# A minibinder against a bacterial SnoaL-like domain protein

A tryptophan lay among the strand residues of this site on a bacterial SnoaL-like domain protein, on a largely hydrophobic surface bordered by polar loops. The starting minibinder placed its first two helices across that surface.

Target sequence: MDKTDANKALVADFVRDVLRGENPDKLPEYIAGEDYIQHNVDIADGLTGLTTAFAAMAEQGVAMVYDKVFKVLGQGNFVLVLGDGEFGGKPVAFYDLFRVADGKIAEHWDIIEEIPAESEWANTNGKL

Starting binder sequence: DEFEELFRRFLRALPEVYKEGDEEERKEANRIVVEFLRLFVRSESRPGSDEEYASIVREAERLLRRLREALRRR

Co-folded model of the target and the binder:
């Protein structure tokens, strides 16, 4: 398996286990510890930043639901995941870019975009 | 598709910044990453026209050049 394929597999497993919640206790296995760099302004750096953010969402009852993965684009150390689901009860598209280093997720950027009601769509293909 | 290929080319250029770049080069690269993600969101949205898609492609080309120039700068 070449490096890009290995990085894509790592990130896909992270999404399944952690973001989709199939094995959330595996979070520390995927993340580059406290060296992990976060670009979402609502989440602090490091593994501690992620665990704090997930705990805060659970405490506040803010659901992040990752329903489907539509695309996993890999190029070297970088993996982009496109998915959809819900955030705070609203349908959203998730765009997550990860940098992988030494077999761990080292850096993350995201955009979460609300998906308008289907009646507002100019086409029948949808966002994703 | 044309935008997706530009995004891959951008991703191929990034590792040099993280391996050899100084703090300012890394900050510039991160700003460009965010701008590219915003273009990706727009490309997956319902563009108003073929002209809007062409504009997204031109913006992506500018971002890629901007990254390359930052890596070559004095």

All structures and outcomes here were computed, and none was checked by experiment. Each trial modified the best design so far, called the reference. Target residues are labelled as such, and all others belong to the binder.

## Trial 1: E to V at position 4, R to K at position 46

E4 in helix 1 rested on target L73, while loop residue R46 had no steady partner. Here is what the substitutions did: they lowered predicted affinity. The variant could not be placed reliably, so the cause stayed unclear, and the starting design remained the reference.

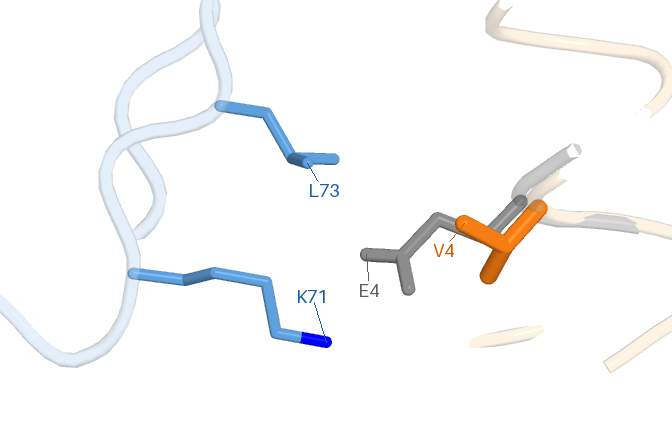
E to V at position 4, overlaid on the earlier pose, with the old side chain gray, the new one orange, and target K71 and L73 blue. Here and below, any dashes link polar atoms that lie close in one sampled model; a bond that most other predictions lack is treated as absent in the text.

## Trial 2: L to N at position 11, V to I at position 41

L11 touched target Q75 and F78, and V41 in helix 2 touched target Y95 and I111. The predicted consequence was greatly weakened binding, with no dependable pose. Putting a polar amide at a hydrophobic contact may have been costly, though neither substitution was tested alone.

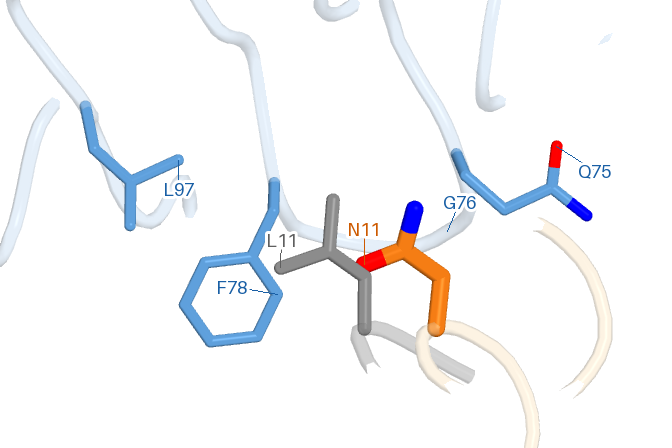
L to N at position 11, beside target Q75 and F78.

## Trial 3: F to L at position 7, L to I at position 11, F to M at position 40

F7 met target L80, L11 met target Q75 and F78, and F40 covered target L73, L80, L82 and Y95. Against the reference, the variant lost on predicted affinity. Its placement was uncertain, but removing two rings plausibly left the target's leucine patch less well covered.

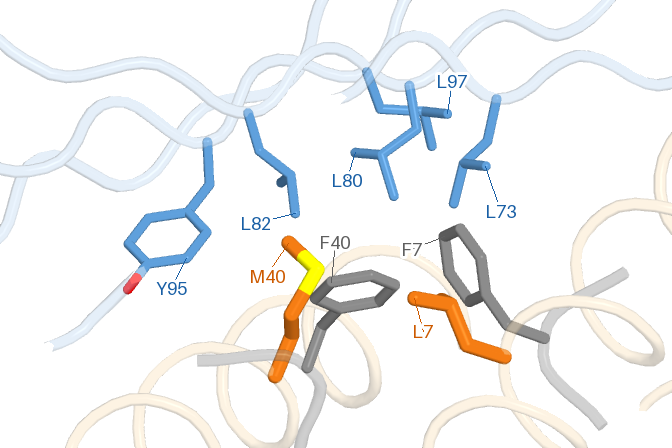
F to M at position 40 and F to L at position 7, near target L73, L80 and L82.

## Trial 4: P to N at position 15, N to S at position 30, V to I at position 33

P15 in helix 1 lay against target F78, while N30 and V33 in helix 2 touched target H39 and W109, respectively. As modelled, the set appeared to enhance binding greatly, and it became the reference.

N15 hydrogen-bonded to the backbone of target Q75 and N77 and touched target G76 and F78. S30 hydrogen-bonded to target H39 and W109, and the longer I33 reached target L97, although L11 lost target F78. New polar bonds, fuller packing and the removal of a helical proline could each have contributed.

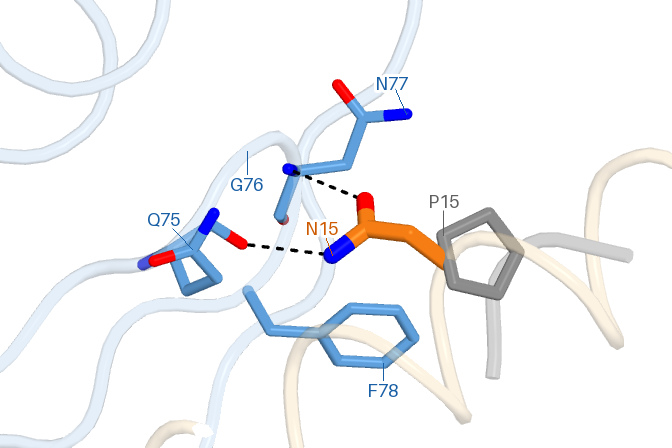
P to N at position 15, beside target Q75, G76, N77 and F78.

## Trial 5: L to I at position 11, I to V at position 33

L11 contacted target Q75, and I33 spanned target L97 and W109. The pair's predicted standing was far below the reference. I11 gained target F78, but V33 lost target L97 and Y18 lost target W109. Isoleucine's extra carbon at position 33 may have mattered, though beta branching at position 11 could also have hurt.

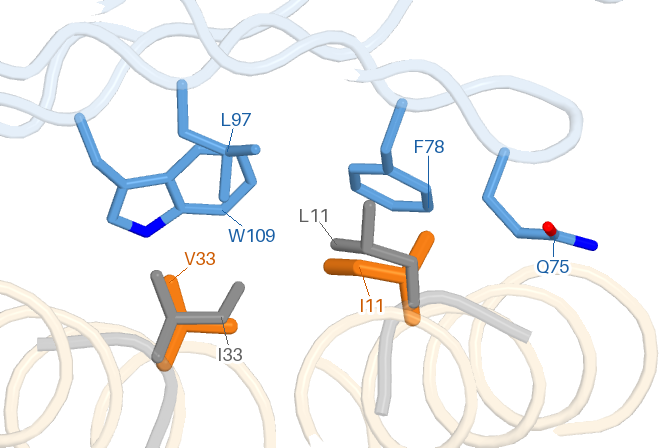
L to I at position 11 and I to V at position 33, with target Q75, F78, L97 and W109.

## Trial 6: Y to H at position 18, L to M at position 37, R to N at position 46

Y18 in helix 1 touched target F78, R99 and W109 and hydrogen-bonded to target E107. L37 in helix 2 sat on target L97, W109 and I111, while R46 grazed the target near its N123. Together, the substitutions lowered computed affinity.

H18 hydrogen-bonded to target R99 but lost target E107 and W109, M37 added target Y95 and D110, and N46 had no steady partner. S30 also stopped packing against target W109, so poorer coverage of that tryptophan was a possible cause.

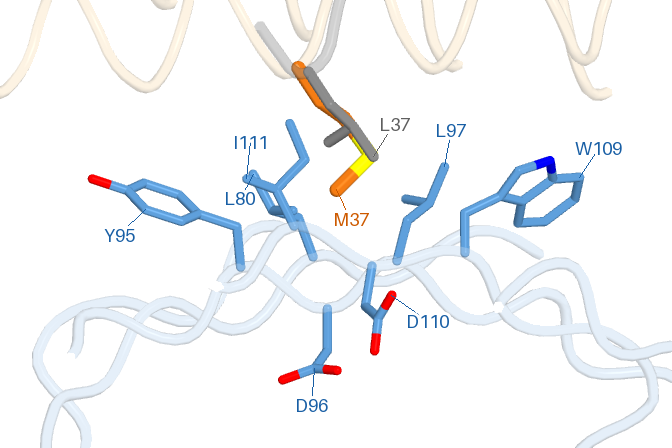
L to M at position 37, among target Y95, L97, W109 and I111.

## Trial 7: E to D at position 4, L to E at position 14

E4 formed a salt bridge with target K71 and touched target L73, while L14 leaned on target F78. The expected consequence was much weaker binding. No trustworthy pose emerged, but a carboxylate probably suited the aromatic surface poorly, and the shorter aspartate may have strained the salt bridge.

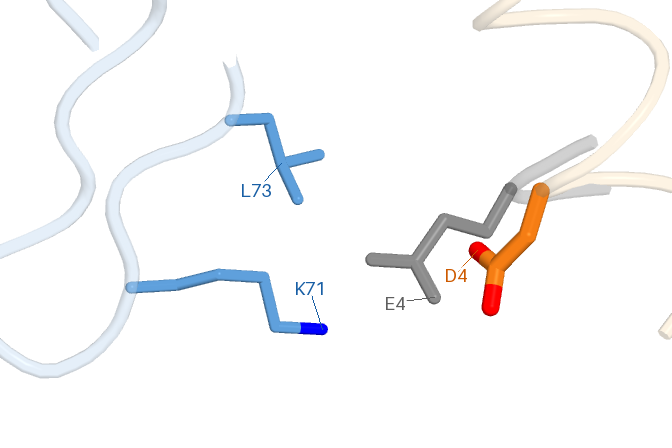
E to D at position 4, overlaid on the earlier pose near target K71 and L73.

## Trial 8: Y to W at position 18, L to F at position 37, E to A at position 44

Y18 contacted target F78, R99, E107 and W109, and L37 contacted target L97, W109 and I111. E44 in helix 2 paired with target K71 and touched target L82. The variant trailed the reference on modelled affinity.

W18 lost target E107, F37 spread onto target L80 and Y95, A44 gave up the salt bridge, and S30 no longer packed against target W109. The missing charge pair or crowding by larger rings may have outweighed the added contacts.

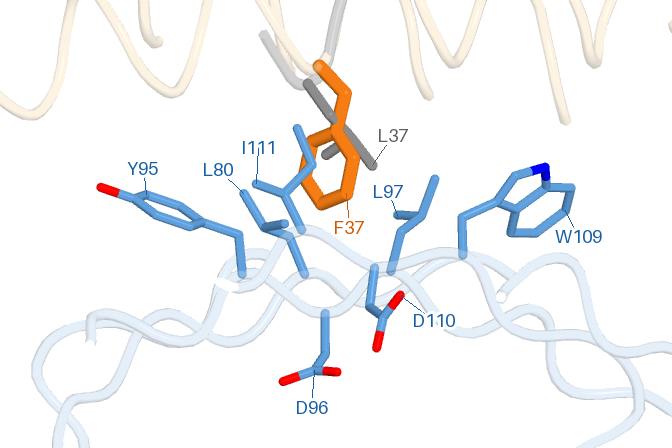
L to F at position 37, among target L80, Y95, W109 and I111.

## Trial 9: R to D at position 12, Y to F at position 18

R12 in helix 1 lay against target Q75, while Y18 touched target F78, R99 and W109 and hydrogen-bonded to target E107. The modelled pair appeared to enhance binding and was carried forward.

D12 hydrogen-bonded to target Q75, and F18 kept target F78, R99 and W109, suggesting that the hydroxyl was dispensable. Elsewhere, E44 gained target L128 and E4 lost target L73. Replacing the long, positive arginine may have helped, but its effect was not isolated.

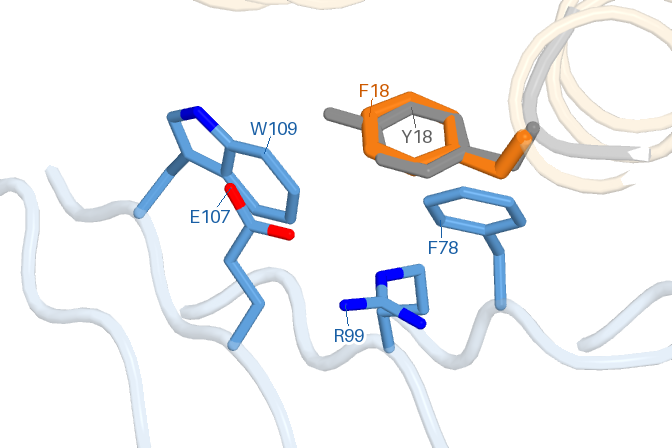
Y to F at position 18, with target F78, R99, E107 and W109.

## Trial 10: K to A at position 27, S to D at position 45

In helix 2, K27 had no lasting target contact, and S45 hydrogen-bonded to target K127. In predicted standing, this set roughly matched the reference, which was retained. A27 stayed uninvolved, D45 formed a salt bridge with target K127, and F7 lost target L73. Trading one polar link for another apparently offered little.

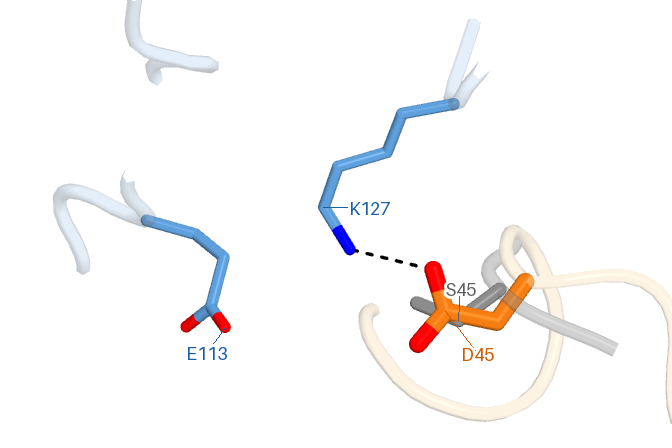
S to D at position 45, near target E113 and K127.

## Trial 11: D to M at position 12, F to Y at position 18

D12 hydrogen-bonded to target Q75, and F18 touched target F78, R99 and W109. The substitutions left predicted affinity about unchanged, and the reference stood.

M12 touched target Q75 without a hydrogen bond, and Y18 kept the ring's partners. Neither aspartate nor phenylalanine seemed essential, hinting that the gain in trial 9 owed something to removing R12.

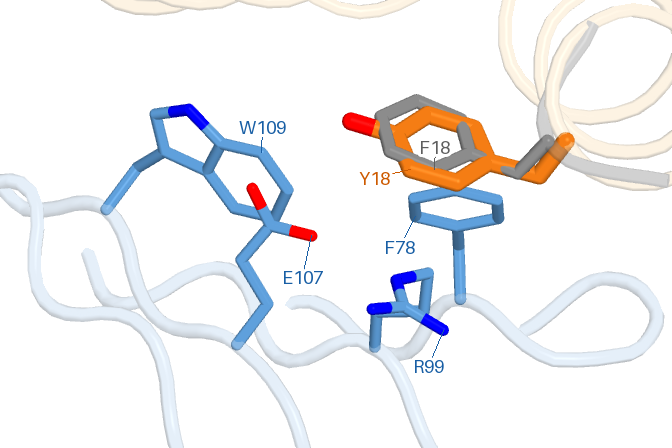
F to Y at position 18, with target F78, R99, E107 and W109.

## Trial 12: L to A at position 37, R to K at position 38

L37 covered target W109, D110 and I111, and R38 also touched target I111. The computed consequence was sharply weakened binding. Both new residues only brushed target I111, and E44 lost target L128. Alanine probably left a hydrophobic gap, although lysine's share was not separated here.

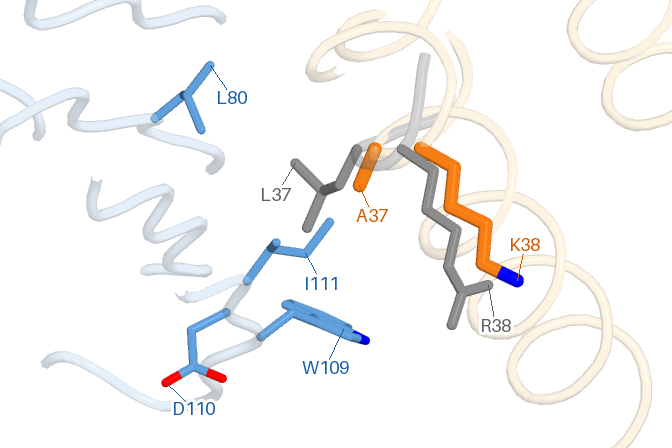
L to A at position 37 and R to K at position 38, near target W109, D110 and I111.

## Trial 13: D to Q at position 12, L to T at position 14, N to Y at position 15

D12 hydrogen-bonded to target Q75, L14 touched target F78, and N15 held the backbone of target Q75 and N77. Against the reference, this variant lost heavily on predicted affinity.

Q12 and T14 kept their partners, but Y15 rested on target N77 and F78 without the backbone bonds, and E44 lost target L128. Losing those bonds was a likely cause, perhaps compounded by threonine's weaker helix preference.

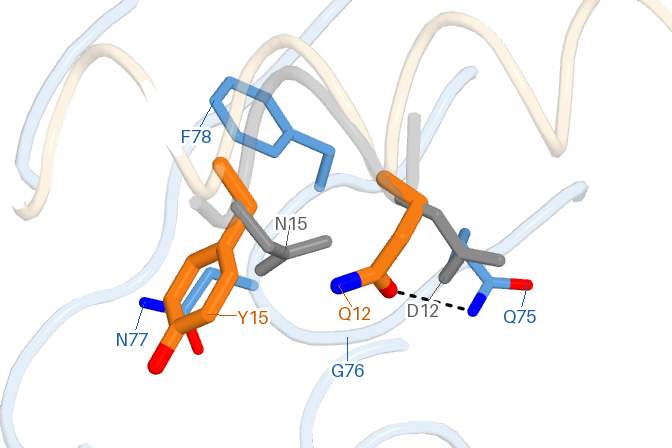
N to Y at position 15 and D to Q at position 12, beside target Q75, N77 and F78.

## Trial 14: F to Y at position 7, L to M at position 14

F7 sat on target L73 and L80, and L14 on target F78. When modelled, the pair appeared to impair binding severely. M14 kept its partner, but Y7 lost target L73, L37 lost target W109, and E44 lost target L128. A hydroxyl among the target's leucines may have shifted the wider interface.

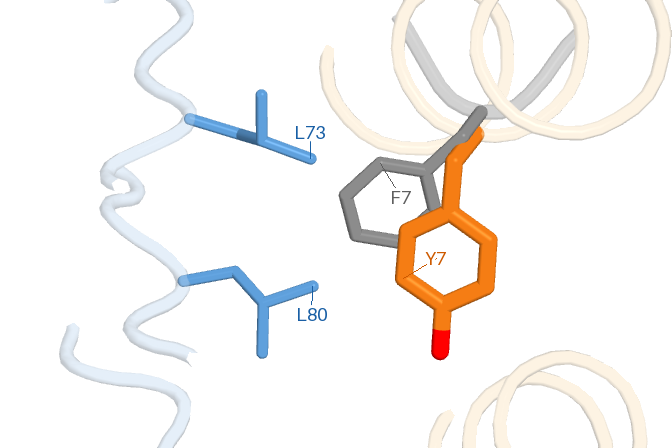
F to Y at position 7, beside target L73 and L80.

## Trial 15: R to L at position 8, R to K at position 38, E to R at position 61

R8 in helix 1 touched target Q75, R38 touched target I111, and E61 in helix 3 had no steady target partner. This set was predicted to outperform the reference, and replaced it.

L8 only skimmed target L73, G74 and Q75, K38 kept target I111, and R61 stayed off the interface. These contacts did not explain the gain. Tolerance of K38 did, however, point to alanine as the main problem in trial 12.

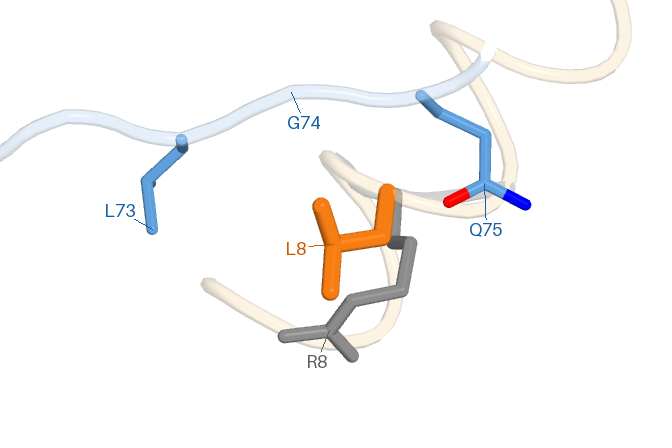
R to L at position 8, near target L73, G74 and Q75.

## Trial 16: F to M at position 7, D to N at position 12, L to F at position 37

F7 contacted target L73 and L80, D12 hydrogen-bonded to target Q75, and L37 covered target W109, D110 and I111. What the substitutions did was lower expected affinity steeply.

M7 and F40 both lost target L73, though L11 gained it. N12 scarcely reached target Q75, and K38 lost target I111, while F37 added target L80, Y95 and L97. As in trials 6 and 8, broader contact at position 37 came with a poorer prediction, possibly because it disturbed neighbouring packing.

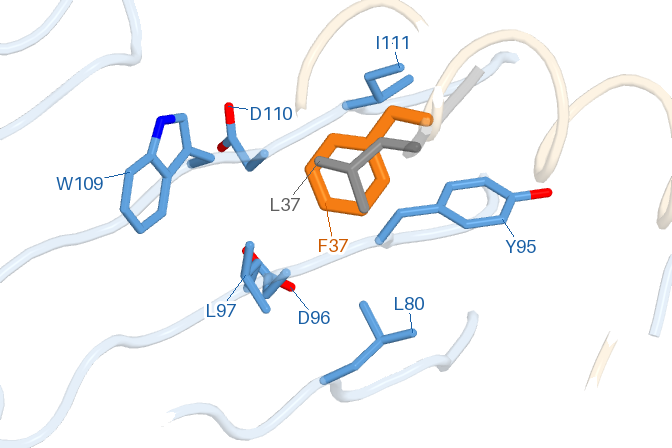
L to F at position 37, among target L80, Y95, L97 and W109.

## Trial 17: F to E at position 7, K to V at position 38, V to W at position 41

F7 lay on target L73 and L80, and K38 on target I111. V41 touched target Y95, I111 and E113 and made a backbone hydrogen bond to target K127. The predicted consequence was far weaker binding, without a credible pose. Charge on the leucine patch and excess bulk at position 41 were both plausible causes.

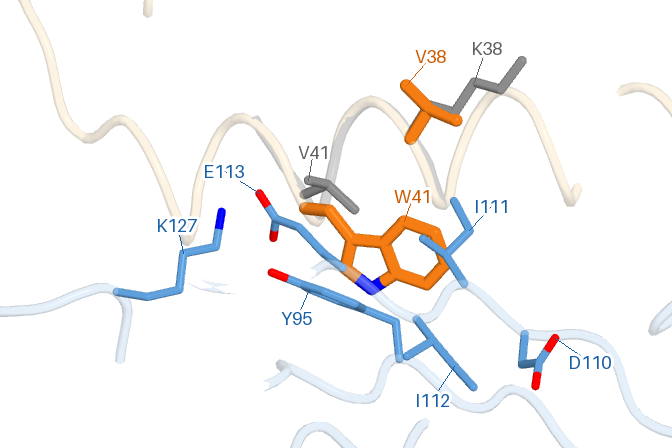
V to W at position 41 and K to V at position 38, overlaid on the earlier pose near target Y95, I111 and E113.

## The final design

The trial 15 variant was the best overall, carrying the substitutions of trials 4, 9 and 15. Its interface was confidently modelled, and its predicted binding was far better than that of the starting design.

Final binder sequence: DEFEELFLRFLDALNEVFKEGDEEERKEASRIIVEFLKLFVRSESRPGSDEEYASIVREARRLLRRLREALRRR

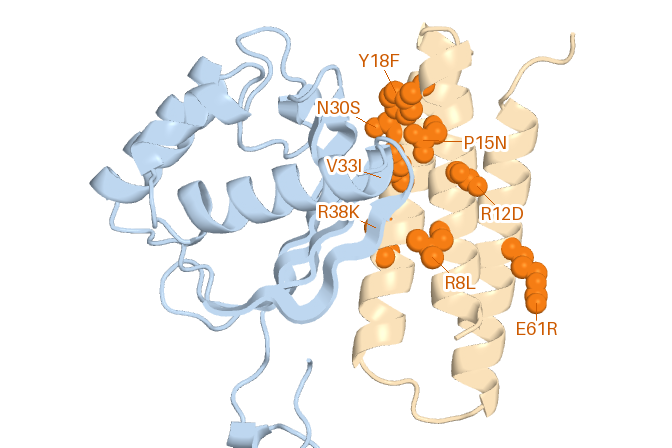
The final complex, with the target pale blue, the binder pale orange, and side chains that differ from the start as orange spheres.

## What the predictions favored

On helix 1, the predictions favored F7 on target L73 and L80, leucines at positions 11 and 14 against target F78, and N15 bonding to the backbone of target Q75 and N77. Position 18 accepted phenylalanine or tyrosine beside target R99 and W109, and position 12 accepted aspartate or methionine.

On helix 2, they favored a small polar S30 bonding to target H39 and W109, with aliphatic I33 and L37 around that tryptophan. F40 covered the target's leucines, compact V41 met target Y95 and I111, and acidic E4 and E44 paired with target K71 from the two helices.

Because substitutions came in groups, these preferences remained inferences. The predictions argued against polar groups at positions 7, 11 and 14, giving up the backbone bonds of N15, shrinking positions 33 or 37, and placing large rings at positions 37 or 41.